Designing a minibinder against DnaK

How does a binder grip a surface whose side chains are so often either very small or charged? That is the problem posed by this mostly helical site on the molecular chaperone DnaK from Alphaproteobacteria, where alanines and a few larger nonpolar residues lie among arginines and other polar groups.

The target sequence, which may be a single domain: MKIGERDIELAERRASQERDAAIRRAQAALTGEGSRMCRSCGDPIPRARRAALPSATTCIDCASEVS

The starting binder, 94 residues long: NNFPSLGSLEGYKELARQLIELLEKLKNGEASVEEIREQMIELLEEIAEAMGGDEHHQKMVDAAENYADDAEEVRIILKDAAMVMDLVIREIEA

The predicted pose of the binder on its target:
């Protein structure tokens, strides 16, 4: 049926668009100026973390904790 | 098929599993820091390509190449990469 073929193509396009949007939302959460000092504990954020994730505002241990 | 394709949720989950595996090897002393660093760089390059070569993942590759000199720095970058991949997976599943 012709409708079935069109429905499959539309579903695939929507799935790709939704995935791309989800990736962009995740990437947007990674933007920002970042900070030299952890805003949670006050310790300096290590150079490795600042280089890997320049937008980081907490150190890796504080970022791993839910508090 | 051993390589994740761009946009495949299963591929992103496999990459995340590999990052966690490297973290476990580092914690358990199952490989030298240099060996884990090399595998981390290769894995981060695969992740960057899977994500479309985006700026954020390219910065992680650069950080691993330039700032991962000891076990603590390797651990930090692996954890950062794992947390970002988890965020991507959660956004896709949401």
């Amino acid at each position: 049926m012709k409708i079935g073929e069109r429905d499959i193509e539309l579903a695939e396009r929507r799935a790709s668009q939704e995935r791309d949007a989800a990736i962009r939302r995740a990437q947007a959460a990674l933007t920002g100026e970042g900070s030299r000092m952890c805003r949670s504990c006050g310790d300096p954020i290590p150079r490795a973390r600042r280089a890997a994730l320049p937008s980081a505002t907490t150190c890796i241990d504080c970022a791993s904790e839910v508090s | 098929n051993n390589f994740p394709s761009l946009g495949s949720l299963e591929g992103y989950k496999e990459l995340a599993r590999q990052l966690i595996e490297l973290l476990e090897k580092l914690k358990n002393g199952e490989a030298s820091v240099e060996e884990i660093r090399e595998q981390m760089i290769e894995l981060l390059e695969e992740i960057a390509e899977a994500m479309g070569g985006d700026e954020h993942h390219q910065k992680m590759v650069d950080a691993a190449e330039n700032y991962a000199d000891d076990a603590e720095e390797v651990r930090i970058i692996l954890k950062d990469a794992a947390m970002v991949m988890d965020l991507v997976i959660r956004e896709i599943e949401a």

The binder begins with its fourth helix making most of the contacts and its third helix alongside. All structures and binding effects here come from computation, and it would take experiments to confirm them. Each trial is compared with the current lead, initially the starting design.

Trial 1. Predicted affinity after mutating the binder's Tyr67 to Leu, Met83 to His and Glu91 to His is greatly reduced. Originally, Tyr67 lies against target Arg47 and Ala51, Met83 meets target Ala63, and Glu91 forms a salt bridge with target Arg25. Losing that charge pair may contribute, but the variant cannot be placed reliably, and the mutations cannot be judged separately.

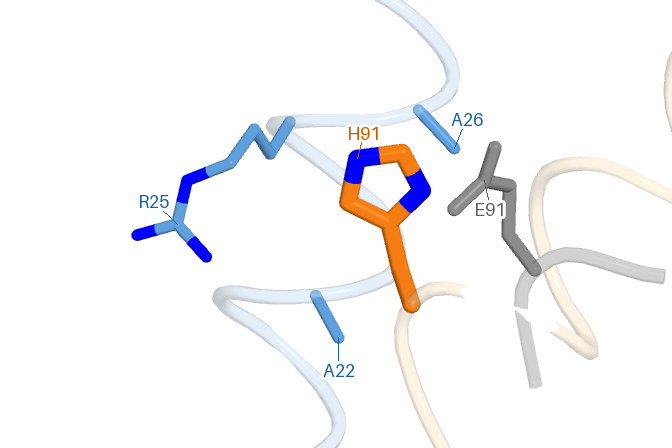
Glu91 to His near target Ala22, Arg25 and Ala26, with the old side chain gray, the new one orange and target residues blue. Dashes in these pictures mark polar contacts in a single prediction; a bond that most other predictions lack is treated as absent in the text.

Trial 2. If Asp86 to Asn is introduced into the binder, binding is expected to stay about the same. Neither the acid nor the amide makes lasting contact with the target from this spot on the fourth helix, which probably explains the indifference. We keep the starting design.

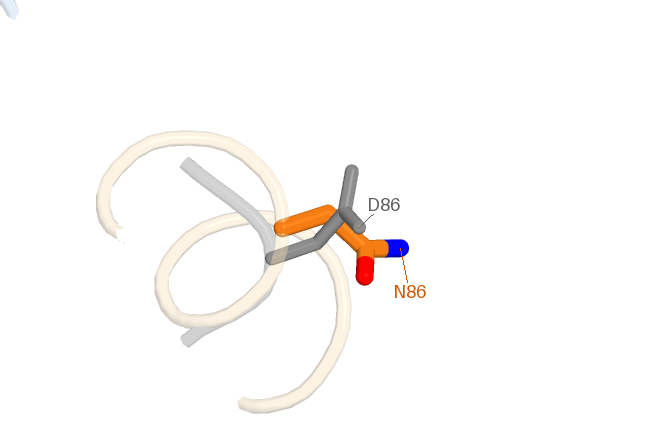
Asp86 to Asn, with no target residue near enough to draw.

Trial 3. Our model estimates that Asp80 to Leu greatly boosts binding. The aspartate, on the binder's fourth helix, pairs with target Arg49 and touches Leu53. Leucine gives up the salt bridge and nestles against target Ala52 and Leu53. Stripping water from a carboxylate is costly, so a hydrocarbon may suit this patch better, even though binder Tyr12 and Met60 lose contacts elsewhere. This becomes the current lead.

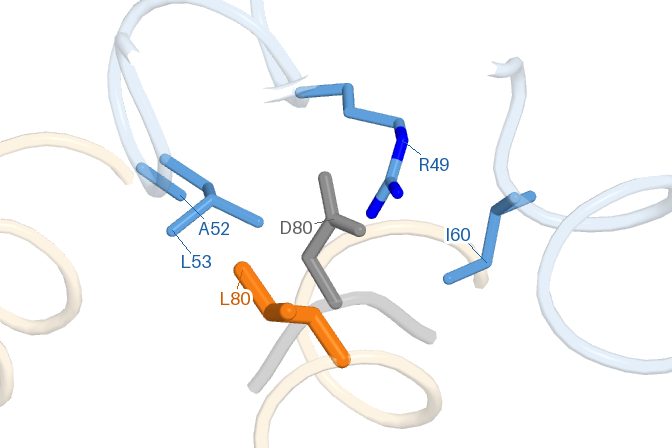
Asp80 to Leu among target Arg49, Ala52, Leu53 and Ile60.

Trial 4. What Met51 to Leu, Tyr67 to His and Lys79 to Met do to predicted binding is strengthen it. Leu51, on the binder's second helix, stays against target Ile23 and adds a backbone hydrogen bond to Gln27. His67 keeps tyrosine's target neighbours, Arg47 and Ala51, and also reaches Ala48, while Met79 offers target Ile60 an uncharged partner. Elsewhere, binder His57 replaces Asp54 in hydrogen bonding to Gln27, Tyr12 returns to Ile23, and Asp69 loses its salt bridge with Arg47. No single mutation can claim the gain, and all three go forward.

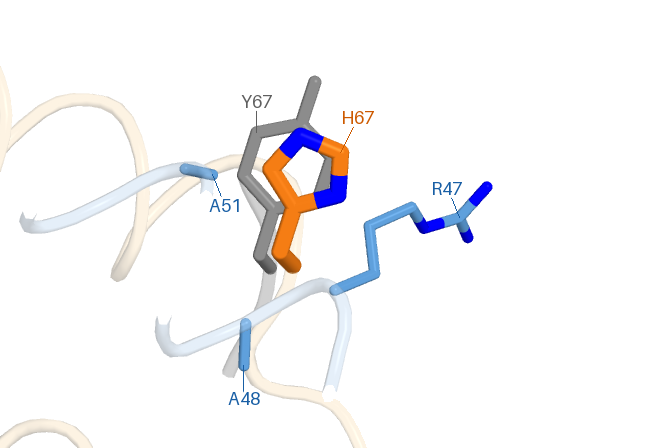
Tyr67 to His beside target Arg47, Ala48 and Ala51.

Trial 5. Computed affinity after Arg75 to Lys is sharply reduced. From the binder's fourth helix, arginine forms a salt bridge with target Asp61, whereas lysine finds no stable partner. The charge is the same, so the likely difference is arginine's longer reach and its flat guanidinium group, which matches a carboxylate well. Arg75 stays.

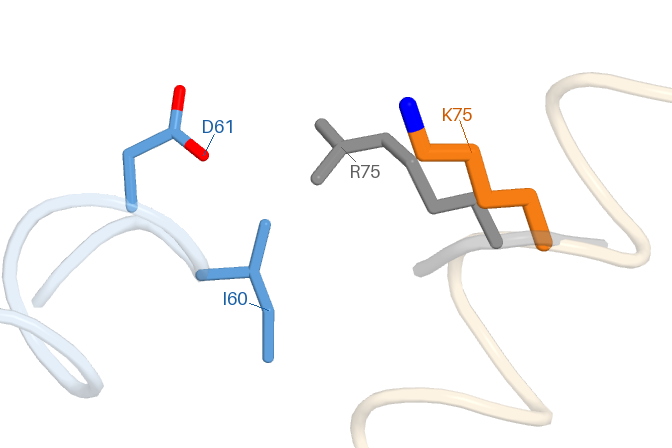
Arg75 to Lys beside target Ile60 and Asp61.

Trial 6. If His56 to Tyr, Leu87 to Val and Val88 to Asn enter the binder, binding is predicted to weaken greatly. In the current lead, His56 rests on target Leu30, while Leu87 and Val88 cover target Ala26. Shorter or more polar side chains might cover an alanine poorly, but there is no dependable bound structure to check this against.

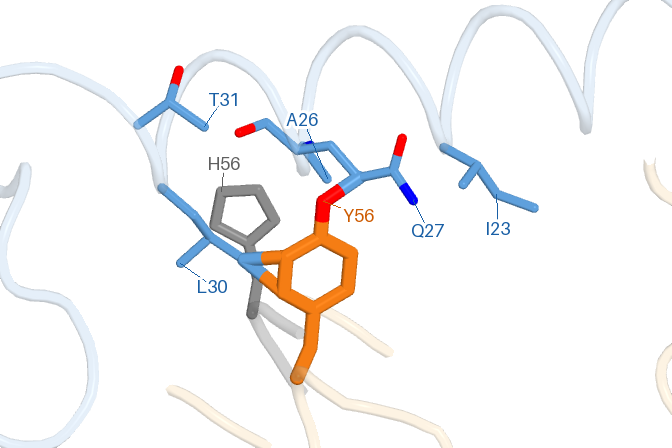
His56 to Tyr near target Ile23, Ala26, Gln27, Leu30 and Thr31.

Trial 7. We estimate by computation that His56 to Asn with Met79 to Lys severely diminishes binding. Where histidine sits against target Leu30, asparagine only grazes it, along with Gln27 and Ala52. The restored lysine still meets target Ile60 and adds a salt bridge to Asp61 and a hydrogen bond to Ser64. Extra polar contacts thus guarantee nothing, though either mutation could be responsible for the loss.

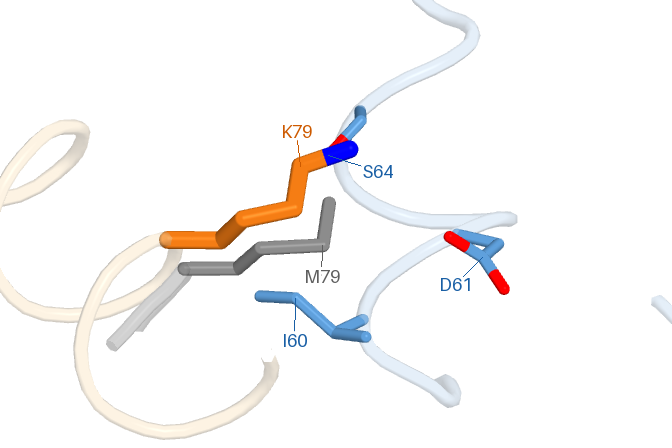
Met79 to Lys beside target Ile60, Asp61 and Ser64.

Trial 8. The modelled effect of Asp54 to Ser with Val88 to Ile is to strengthen binding. In a binder loop, Asp54 lies against target Gln27, which serine hardly reaches. Binder Leu51 and His57 lose their hydrogen bonds to that glutamine, while His56 settles against it. Ile88 covers target Ala26 as valine does, perhaps more fully, but the contacts do not clearly explain the gain. Both mutations join the current lead.

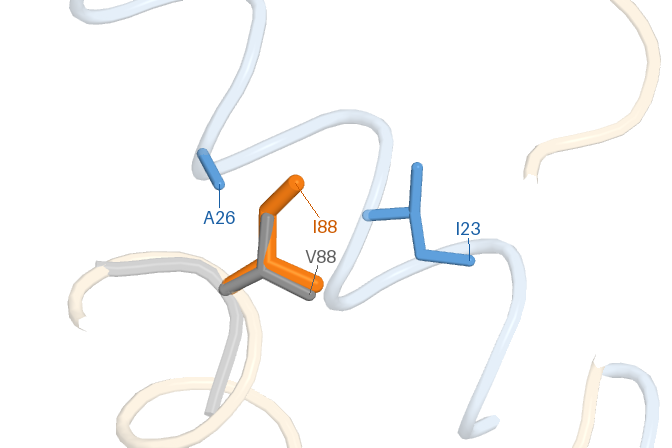
Val88 to Ile beside target Ile23 and Ala26.

Trial 9. Expected affinity after Arg75 to Ala, Leu80 to Ala and Ile88 to Val is far lower. Each binder side chain shrinks: position 75 loses target Asp61, position 80 keeps Leu53 but loses Ala52, and position 88 merely brushes Ile23 and Ala26. Contacts gained elsewhere, including a salt bridge from binder Glu73 to target Arg47, apparently cannot compensate.

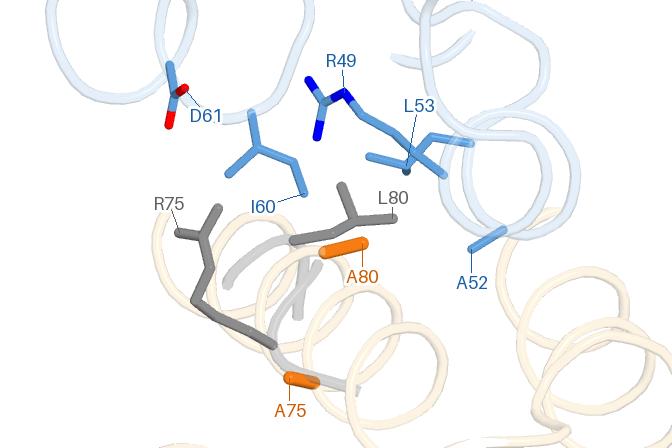
Leu80 to Ala and Arg75 to Ala near target Arg49, Ala52, Leu53, Ile60 and Asp61.

Trial 10. If Glu73 to Tyr is introduced, binding is computed to weaken drastically. The glutamate, early in the binder's fourth helix, lies against target Ala48. A bulky ring may not fit there, or the negative charge may matter near target Arg47. The variant's placement is too uncertain to tell.

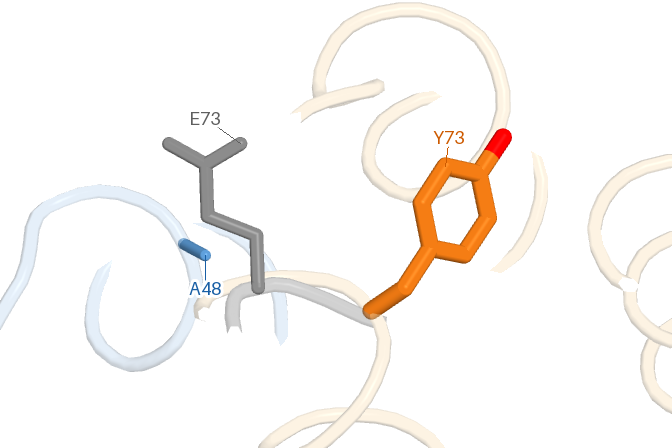
Glu73 to Tyr beside target Ala48, with the variant laid onto the earlier design's pose.

Trial 11. Our model estimates that Leu80 to Gln, Glu91 to Asp and Ile92 to Phe greatly diminish binding. These mutations make the partner of target Ala52 and Leu53 polar, shorten the acid that pairs with target Arg25, and enlarge the residue against target Arg19 and Ala22. Any of them could hurt, and no trustworthy complex emerges.

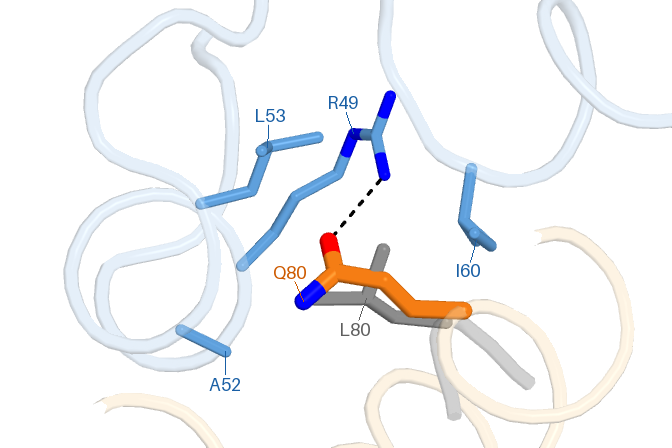
Leu80 to Gln among target Arg49, Ala52, Leu53 and Ile60.

Trial 12. What Lys59 to Glu, Leu87 to Asn and Glu91 to Pro do to predicted binding is weaken it severely. In the current lead, these residues meet target Pro54, Ala26 and Arg25, respectively. Proline cannot form the salt bridge and tends to disrupt helices, but it arrives with a charge reversal and a lost nonpolar side chain, and the new contacts are unresolved.

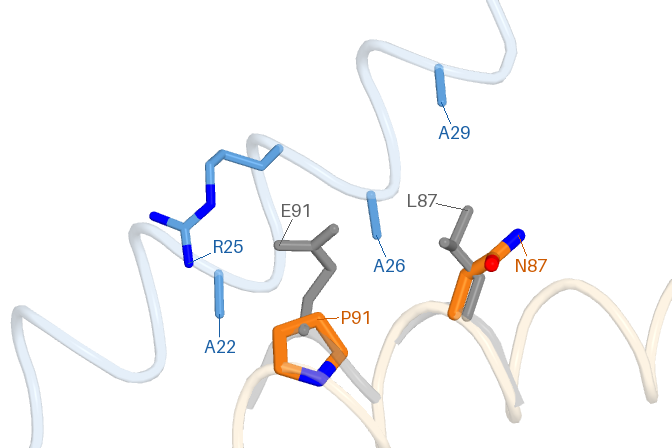
Glu91 to Pro and Leu87 to Asn, overlaid on the earlier pose, near target Ala22, Arg25, Ala26 and Ala29.

Trial 13. Modelled affinity after His67 to Glu is greatly reduced. The histidine, on the binder's third helix, hydrogen bonds to target Arg47 and lies across it, Ala48 and Ala51. An acid might seem a natural partner for arginine, yet the variant finds no convincing position on the target. Both histidine and the original tyrosine offer a ring, which may cover those alanines better than a carboxylate.

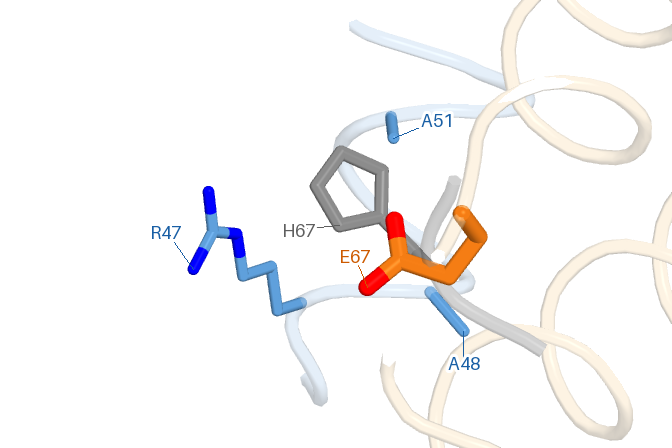
His67 to Glu, overlaid on the earlier pose, beside target Arg47, Ala48 and Ala51.

Trial 14. If Leu87 to Ile and Glu91 to Asp enter the binder, binding is expected to weaken sharply. Isoleucine branches nearer the backbone and only skims target Ala26, which leucine covers. Aspartate keeps the salt bridge to target Arg25 and the contact with Ala22, but loses Ala26. Poorer coverage of that alanine is a plausible cause, although binder His67 also loses its hydrogen bond to target Arg47.

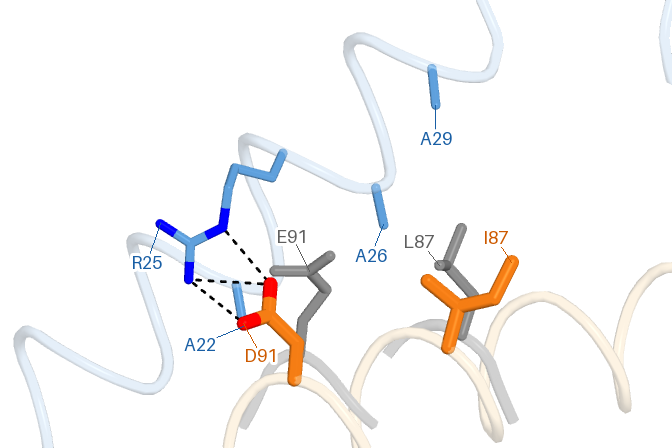
Glu91 to Asp and Leu87 to Ile near target Ala22, Arg25, Ala26 and Ala29.

Trial 15. Our model estimates that Met79 to Trp diminishes binding. Tryptophan keeps methionine's contact with target Ile60 and spreads onto Ala63 and Ser64. However, binder Arg75 loses its salt bridge to target Asp61, and binder His67 its hydrogen bond to target Arg47. The large ring seems to gain surface at the expense of more valuable interactions, so Met79 stays.

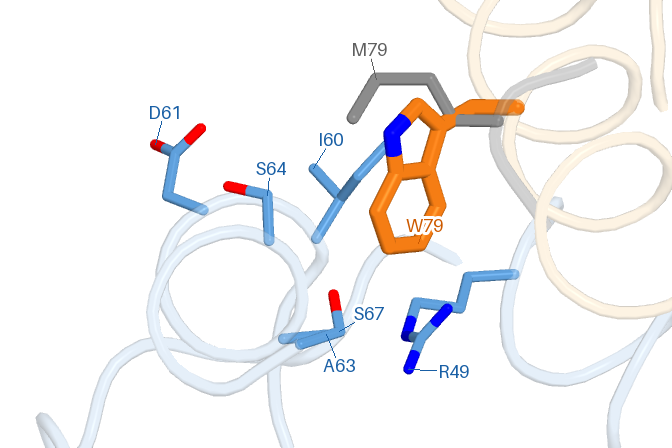
Met79 to Trp near target Ile60, Asp61, Ala63 and Ser64.

Trial 16. The predicted effect of Leu80 to Asp is to weaken binding greatly. Restoring the binder's original residue recovers the salt bridge with target Arg49 and gives up leucine's contact with Ala52. This mirrors trial 3 in a different background, supporting the inference that nonpolar packing is worth more here than a charge pair.

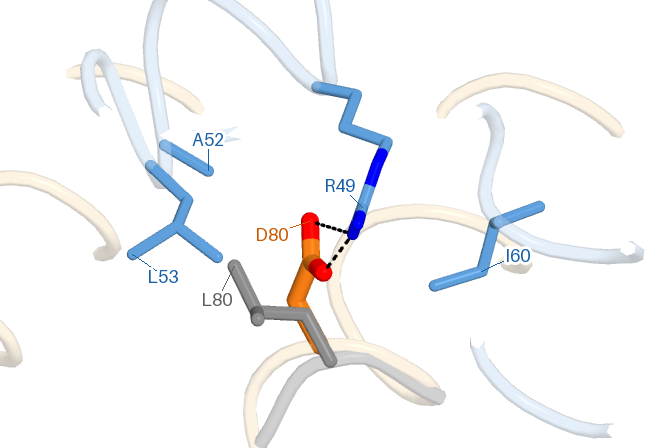
Leu80 to Asp among target Arg49, Ala52, Leu53 and Ile60.

Trial 17. Computed affinity after Tyr12 to Arg, Glu73 to Lys and Arg75 to Lys is far lower. Positive charges replace the partners of target Ile23 and Ala48, which may be unwelcome on an arginine-rich surface, and target Asp61 loses its arginine partner. The new arrangement is uncertain, but trial 5 suggests that Lys75 alone could account for a large loss.

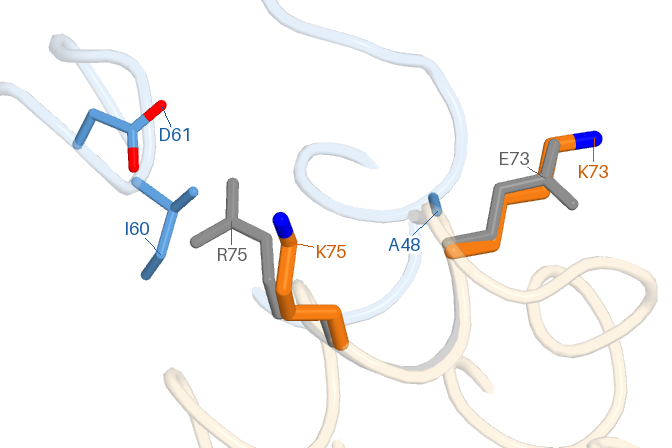
Glu73 to Lys and Arg75 to Lys, overlaid on the earlier pose, near target Ala48, Ile60 and Asp61.

Trial 18. If Arg75 to Lys and Leu80 to Tyr are introduced, binding is predicted to fall steeply. The replaced residues hold target Asp61 and the Ala52 and Leu53 patch, and the variant has no well-defined binding mode. Tyrosine may be too large for that patch, but we cannot judge it alongside a lysine that is already costly.

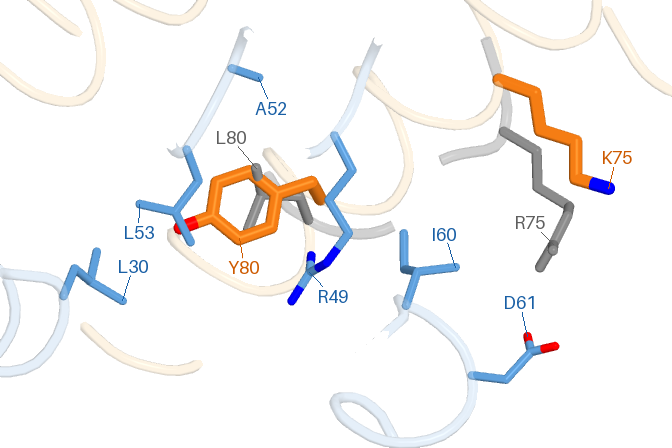
Leu80 to Tyr and Arg75 to Lys near target Arg49, Ala52, Leu53, Ile60 and Asp61.

Trial 19. Our model estimates that Ala63 to Ile with Arg75 to Asn greatly diminishes binding. The binder's Ala63, on its third helix, fits against target Ala51 and Ala52, where isoleucine could crowd the interface. Asparagine is short and neutral, so it cannot reproduce the salt bridge to target Asp61. Without a reliable structure, both explanations remain tentative.

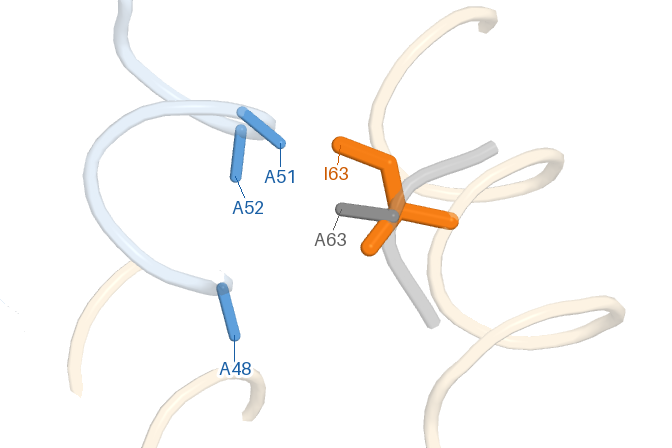
Binder Ala63 to Ile beside target Ala48, Ala51 and Ala52.

The best design overall is the one from trial 8, with a confidently modelled interface and far better predicted binding than the start. It carries Met51 to Leu, Asp54 to Ser, Tyr67 to His, Lys79 to Met, Asp80 to Leu and Val88 to Ile.

Its sequence: NNFPSLGSLEGYKELARQLIELLEKLKNGEASVEEIREQMIELLEEIAEALGGSEHHQKMVDAAENHADDAEEVRIILMLAAMVMDLIIREIEA

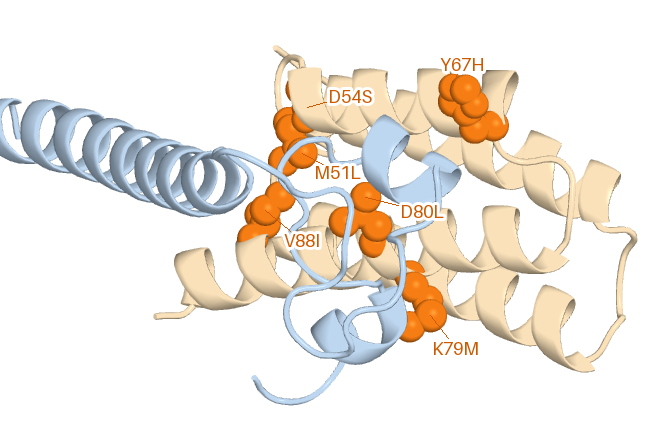
The final complex, with the target pale blue, the binder pale orange and side chains that differ from the start as orange spheres.

So what does this target want? The predictions favor a largely nonpolar face on the binder's fourth helix, with well-placed charges beside it. The clearest evidence comes from single mutations, which support leucine at 80 against target Ala52 and Leu53, and arginine at 75 reaching target Asp61. They also prefer histidine to glutamate at 67, glutamate to tyrosine at 73, and methionine to tryptophan at 79.

Combined mutations give more tentative support to binder Leu87 and Ile88 over target Ala26, a full-length glutamate at 91 spanning target Arg25 and Ala26, histidine at 56 against target Leu30, and a small residue at binder position 63. The predictions disfavor an acid at 67 or 80, a large aromatic ring at 73 or 79, and even the seemingly conservative lysine at 75. Overall, they favor close coverage of the target's alanines, and a salt bridge only where it does not cost that fit.